# Designing a minibinder against a DUF7344 protein

A tryptophan stands out on the helical surface of this target, a DUF7344 domain-containing protein from Halalkalicoccus. Around it lie other hydrophobic side chains, a cysteine and several charged residues.

Target sequence, possibly one domain of the protein: MSTAGPWTLSLDAIFELLCRRRRRYALYALYRNGEAGMTLGELAERIREREAPDHEGTTEAIETALEERHLPKLIEAHVIDYDDRTDTVRYCGQPSLEKWIEHAEFEEGTRPEE

Starting binder, 66 residues: MSEELREKIKSLKKKLKELKNSDSDFGIILIDFIEDEVEENGGDSESEKYLSDAVEKIYKVFKKAN

Structure prediction before any mutation:
């Protein structure tokens, strides 16, 4: 099934989620962490660490970008859940995206430059 | 896979490289991933249409993001 439902993303939706490096780094961290989730601050710090060789940014700036640009897209696609009472972001499971996340992380993690 | 499709993929990868940013480089990684999957699954006419459509979508999405 190539057409959207809450558990199957279209190719357009998948590529839109993967087209920004910061959003990819968020997906990698959340996917590895599983259903336990992490706070927005913890997620931002993991992203900052992965960006550090190539990009200088503060955890606060990354948190803002996550809240304004990246989390809304991920929530809309039913990939993550965000509980603003506990400030917790959690991967919800999106089978149609998972092989893309795994392949993407492997390829980006092994390249000398990005 | 058809010669026309091979040239199309080559052309779109070149255009992505010309954008010269880390996101467009990732677009090339996605194209390679799809090529490998299509090759593994036999490469019939439906698979070639899927690959052609996917490569076009990747280019449009990553070009727009830049």
């Amino acid at each position: 099934m190539s057409t959207a439902g809450p558990w199957t993303l279209s190719l357009d939706a998948i590529f839109e989620l993967l087209c920004r490096r910061r959003r990819r780094y968020a997906l990698y961290a959340l996917y590895r962490n599983g259903e336990a989730g992490m706070t927005l601050g913890e997620l931002a710090e993991r992203i900052r660490e992965r960006e550090a060789p190539d990009h200088e940014g503060t955890t606060e700036a990354i948190e803002t970008a996550l809240e304004e640009r990246h989390l809304p897209k991920l929530i809309e696609a039913h990939v993550i859940d965000y509980d603003d009472r506990t400030d917790t972001v959690r991967y919800c499971g999106q089978p149609s995206l998972e092989k893309w996340i795994e392949h993407a992380e492997f390829e980006e993690g092994t390249r000398p430059e990005e | 896979m058809s010669e026309e499709l091979r040239e199309k993929i080559k052309s779109l990868k070149k255009k992505l490289k010309e954008l010269k940013n880390s996101d467009s480089d990732f677009g090339i990684i996605l194209i390679d991933f799809i090529e490998d999957e299509v090759e593994e699954n036999g490469g019939d006419s439906e698979s070639e249409k899927y690959l052609s459509d996917a490569v076009e979508k990747i280019y449009k999405v990553f070009k727009k993001a830049n």

Every structure and outcome here was computed, and no affinity was measured. Each mutant was built on the running best and compared with it. Mutations always refer to the binder, which met the target through its helices 2 and 3 and the final loop.

## 1. I34V+Y50W+K57S+K60R

In helix 2, I34 touched target W100. In helix 3, Y50 touched target L11, K57 lay against target F15 and formed a salt bridge with D12, and K60 had no steady partner.

The mutant showed better predicted binding and became the running best. V34 and W50 kept the old contacts, though binder A54 lost target F15. S57 stayed against F15 and hydrogen-bonded to target D12, while R60 took over the salt bridge. Giving that carboxylate both partners may have helped, but no mutation was tested alone.

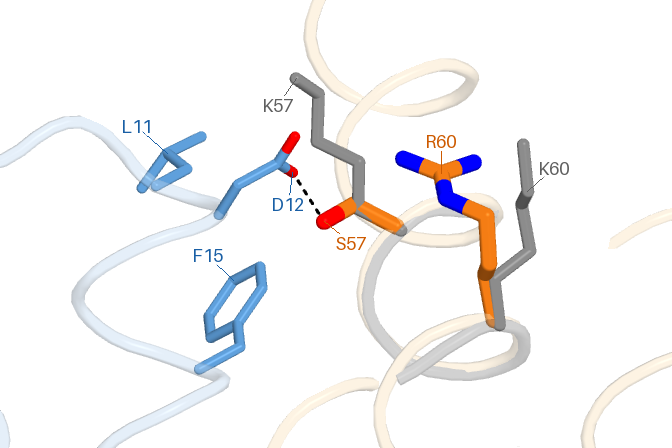
K57S+K60R near target L11, D12 and F15, with old side chains gray, new ones orange and target residues blue. In every panel, a dashed line is a polar contact in that particular model; the text counts only contacts that most of the models share.

## 2. I29K+V34F+S57Y+A65Y

I29 touched target E107 and R111, V34 touched W100, and S57 met D12 and F15. A65, in the final loop, contacted target C19 and hydrogen-bonded through its backbone to R20.

These mutations likely made a far looser binder, which could not be placed reliably on the target. Aromatic rings replacing three small side chains may have crowded the interface.

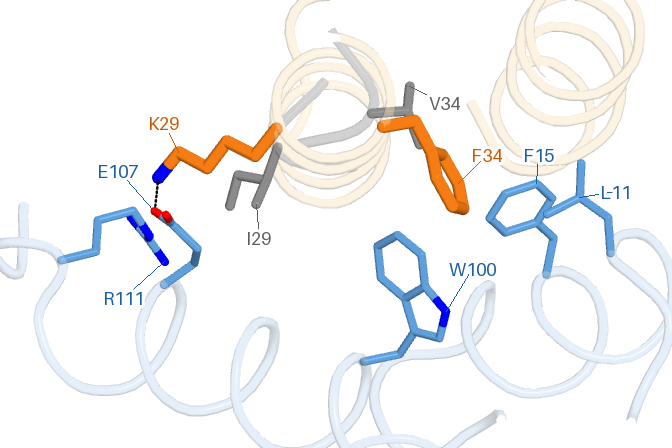
I29K+V34F with target L11, F15, W100, E107 and R111.

## 3. D23A+F62M

D23, in helix 2, touched target R20, hydrogen-bonded to the backbone of R21 and paired with R24. F62, in helix 3, rested on target C19.

By prediction, this mutant should bind far less tightly than the running best. Its placement was uncertain. Alanine cannot supply aspartate's polar bonds and methionine lacks a rigid ring, so either change could have been responsible.

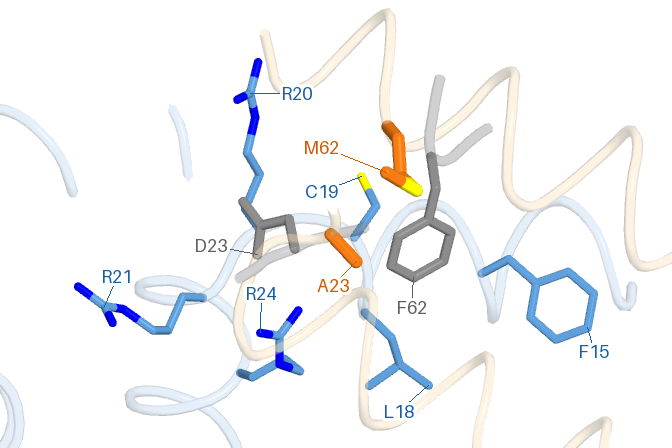
D23A+F62M laid onto the earlier design's pose, near target C19, R20, R21 and R24.

## 4. F33I

F33, in helix 2, lay against target K99, W100 and H103.

The predicted interaction was essentially unaffected, and F33 was retained. Isoleucine kept target H103 and reached E107 in place of K99 and W100. A ring therefore seemed dispensable when another hydrophobic side chain took its place.

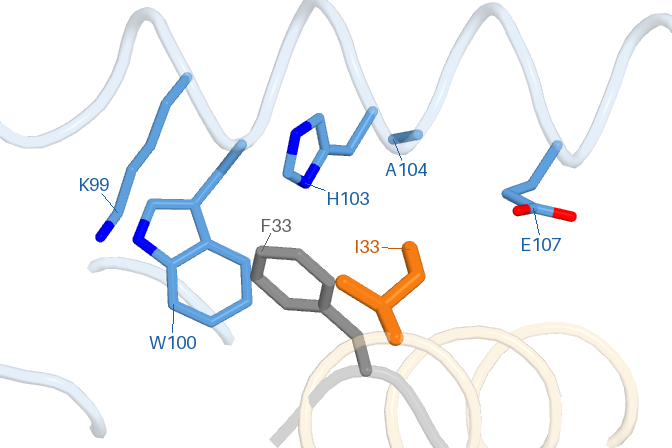
F33I beside target K99, W100, H103 and E107.

## 5. D23L+F26L+L30M+F62S

D23 engaged target R20, R21 and R24. Further along helix 2, F26 touched target R24 and A104, and L30 touched F15 and W100. F62 contacted target C19.

The mutant showed far poorer predicted binding, and no dependable arrangement emerged. Removing two rings and a charge together plausibly weakened both packing and polar anchoring.

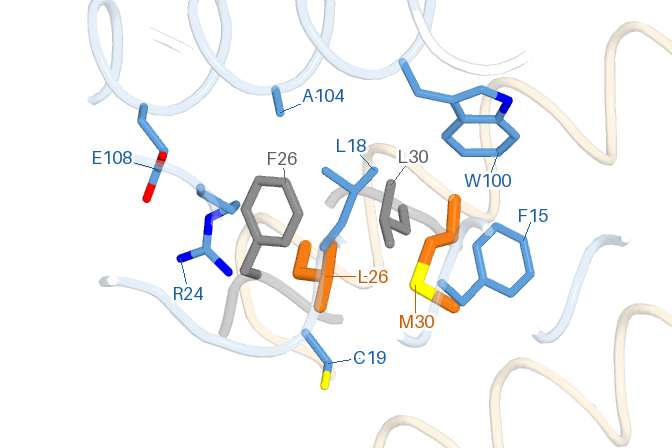
F26L+L30M among target F15, R24, W100 and A104.

## 6. S22E+L30F

S22, in helix 2, only grazed target R21 and R24, while L30 touched F15 and W100.

The pair likely made a tighter binder, and both mutations were carried forward. E22 formed a salt bridge with target R21, and F30 reached L18 and A104 as well as F15 and W100. Binder F62 gained target F15, while binder I29 lost target R111. The new charge pair, the fuller hydrophobic packing or both could explain the gain.

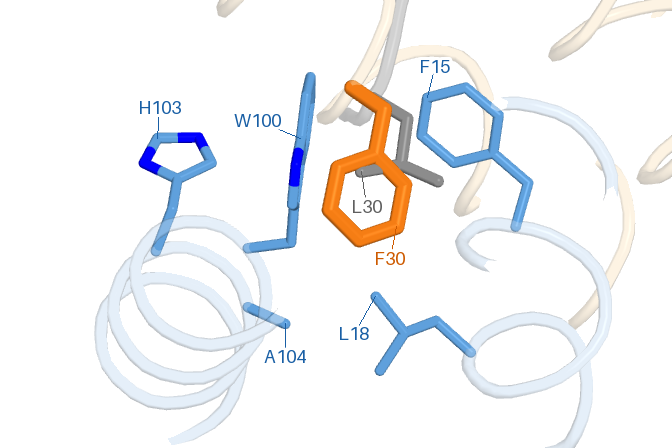
L30F among target F15, L18, W100 and A104.

## 7. D23E+F62Y

D23 now only brushed target C19, R20, R21 and R24, and F62 rested on F15 and C19.

Despite its conservative substitutions, this mutant was expected to bind far less tightly. E23 engaged the target arginines, including a salt bridge to R24, but binder E22 lost its bridge to R21. Y62 kept only target C19, which binder A65 no longer reached. The longer acid or the added hydroxyl may have displaced neighbouring contacts.

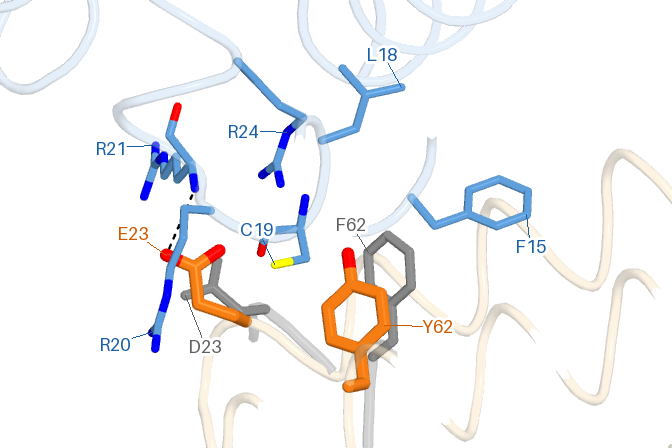
D23E+F62Y near target F15, C19, R20, R21 and R24.

## 8. G27F

G27, in helix 2, made no lasting contact with the target.

The modelled interaction suffered greatly. The new ring reached target F15, L18 and C19, and binder D23 and F30 also gained contacts. However, binder F62 lost target F15 and binder A65 lost target C19. The ring probably competed for space that helix 3 already used, a reminder that added contacts need not improve a fit.

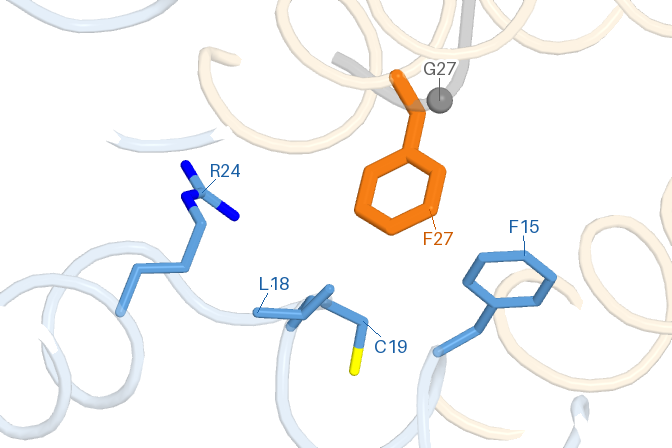
G27F against target F15, L18 and C19.

## 9. D23G+F26H+E37Q+R60V

D23 lightly touched the target around R20, and F26 lay against R24, A104 and E108. E37, in helix 2, paired with target K99, and R60 with D12.

The mutant showed much poorer predicted binding, with no trustworthy position on the target. It removed the charges behind two salt bridges and made a packing ring more polar, and these effects could not be separated.

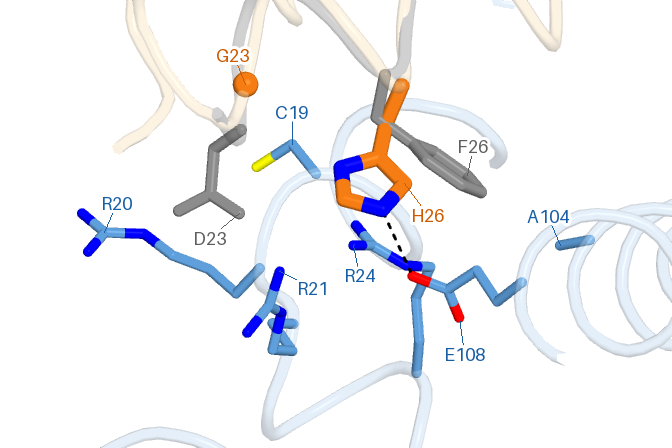
F26H+D23G near target R20, R21, R24, A104 and E108.

## 10. I58E

I58, in helix 3, rested on target F15.

This single mutation likely made a far looser binder, and the model could not settle on a complex. Burying a carboxylate against a phenyl ring would cost hydration without supplying a countercharge, and might also disturb the binder's own core.

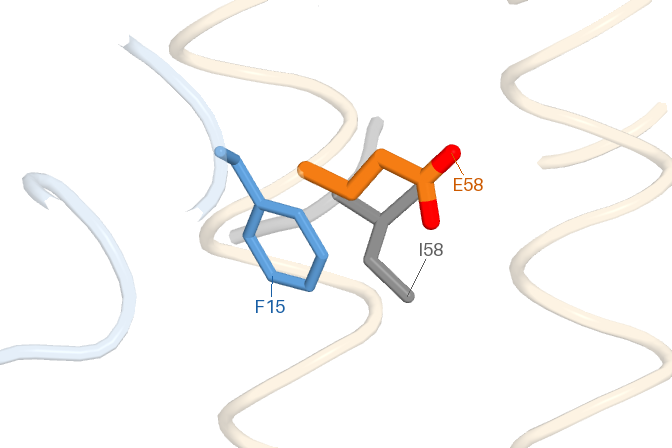
I58E beside target F15.

## 11. E22L+I29F+F30M+N66Q

E22 paired with target R21, I29 touched E107, and F30 met F15, L18, W100 and A104. The terminal N66 made a backbone hydrogen bond to target R20.

According to the model, this mutant should bind much less tightly. L22 could not keep the salt bridge, M30 lost target A104, Q66 had no steady partner, and binder F62 lost target F15. F29 added target H103 and A104, apparently without making up for those losses.

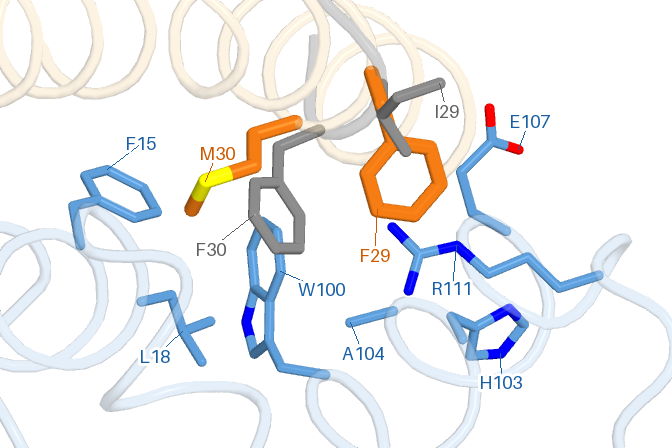
F30M+I29F with target F15, L18, W100, H103, A104 and E107.

## 12. I29V

I29, in helix 2, touched target E107.

The predicted interaction benefited, and this mutant became the running best. V29 kept the same partner, and binder D23 gained a contact with target R20. The smaller side chain may have let the helix settle, but the contacts did not clearly explain the improvement.

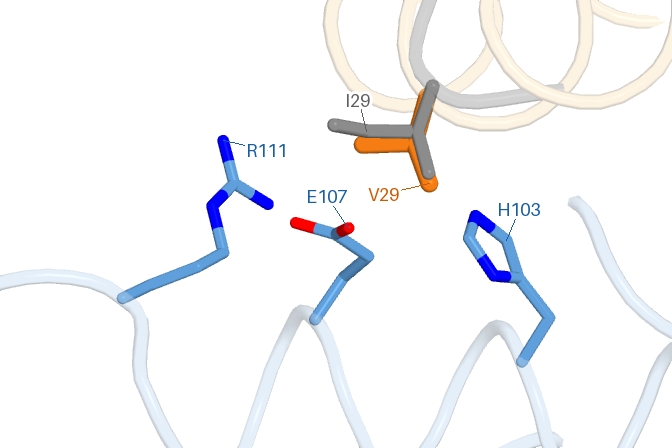
I29V near target H103, E107 and R111.

## 13. F30Y+N66K

F30 lay among target F15, L18, W100 and A104, while N66 made only slight contact with R20.

The mutant showed about the same predicted binding and was not adopted. Y30 exchanged target A104 for H103 and hydrogen-bonded to the backbone of W100, while K66 found no lasting partner. That bond may have offset the cost of burying a hydroxyl.

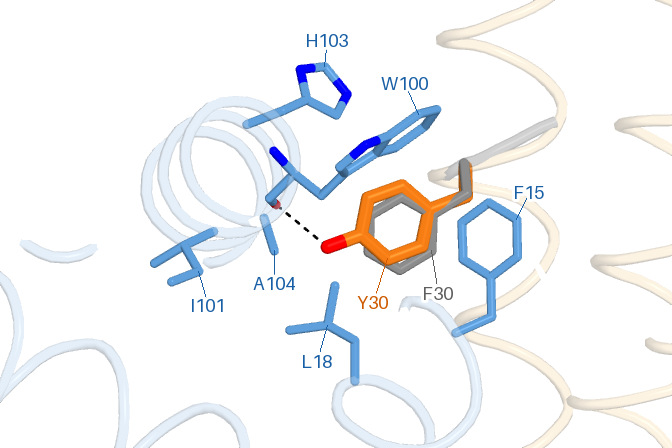
F30Y among target F15, L18, W100, H103 and A104.

## 14. F30L+R60G

F30 occupied the hydrophobic patch between target F15 and W100, and R60 paired with D12.

The two mutations likely made a much looser binder. L30 fell short of target A104, G60 offered no salt bridge, and S57 lost its bond to the backbone of target D12. Binder F62 also lost target F15 and L18. New contacts from binder D23 to target R24 and from binder W50 to target L11 evidently did not compensate. Glycine may also have destabilized helix 3.

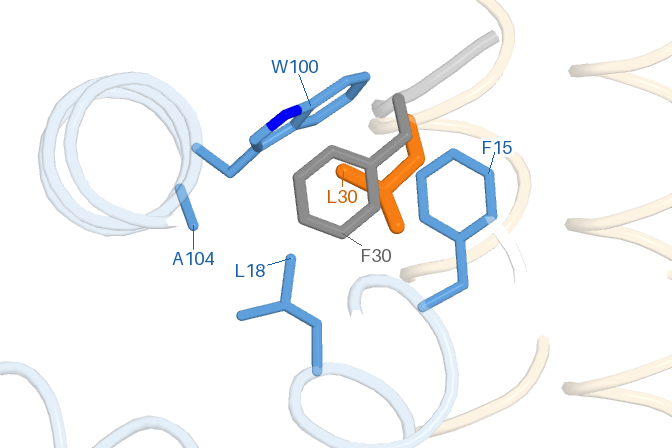
F30L among target F15, L18, W100 and A104.

## 15. I58M+R60Y

I58 touched target F15, and R60 formed the salt bridge with D12.

This mutant was predicted to bind far less tightly than the running best, and its docking was unreliable. Tyrosine could not replace arginine's charge, and methionine may have fitted less well than branched isoleucine.

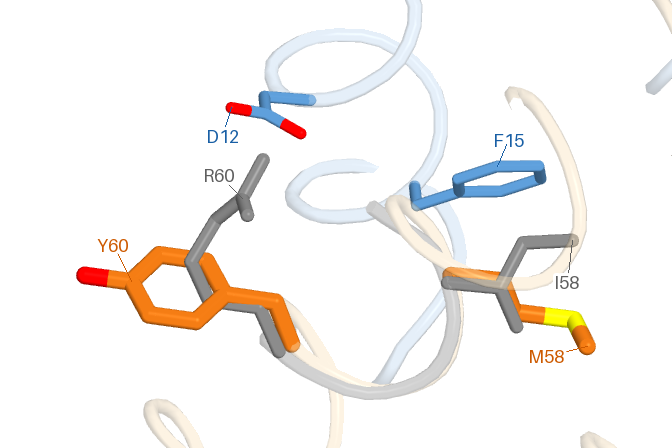
I58M+R60Y near target D12 and F15.

## 16. E22N+D23T+F33Y+F62H

E22 paired with target R21, and D23 met R20 and the backbone of R21. F33 touched target K99, W100 and H103, and F62 touched F15, L18 and C19.

The computed interaction suffered badly. N22 lost the salt bridge, T23 the hydrogen bond, and Y33 the contact with target K99. H62 kept only target C19, which binder A65 lost, although binder W50 gained target L11. Weaker polar anchoring and thinner packing probably both contributed.

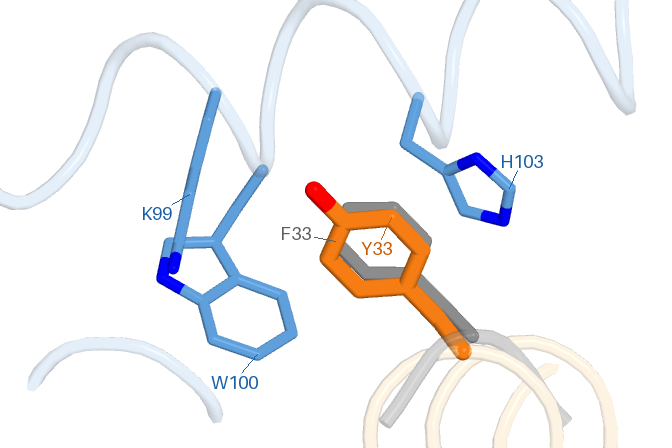
F33Y beside target K99, W100 and H103.

## What this target wants from a binder

The best design overall was mutant 12, which carried S22E+I29V+L30F+I34V+Y50W+K57S+K60R. It was predicted to bind far better than the start, with a confidently modelled interface.

Final sequence: MSEELREKIKSLKKKLKELKNEDSDFGIVFIDFVEDEVEENGGDSESEKWLSDAVESIYRVFKKAN

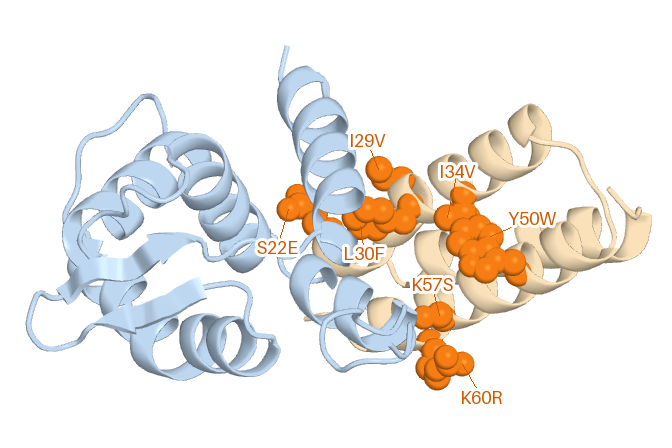
The final complex, with the target pale blue, the binder pale orange and side chains that differ from the start as orange spheres.

The predictions favored a hydrophobic centre over target F15, L18, C19 and W100. The binder supplied it with a ring at position 30 (phenylalanine, with tyrosine apparently tolerated), F62, and aliphatic V34, I58, V61 and A65. F26 extended the packing toward target R24 and A104. Position 33 accepted phenylalanine or isoleucine, and position 29 did better with valine than isoleucine.

Around that centre, the favored designs matched the target's polar groups: binder E22 with target R21, D23 with the R21 backbone, E37 with K99, and S57 and R60 with D12. Support for these pairings was indirect, since none was changed alone.

The clearest things to avoid were a bulky ring in place of G27 and an acid at position 58. Every mutant that replaced D23, F62 or R60 also had far poorer predicted binding, though always alongside other mutations.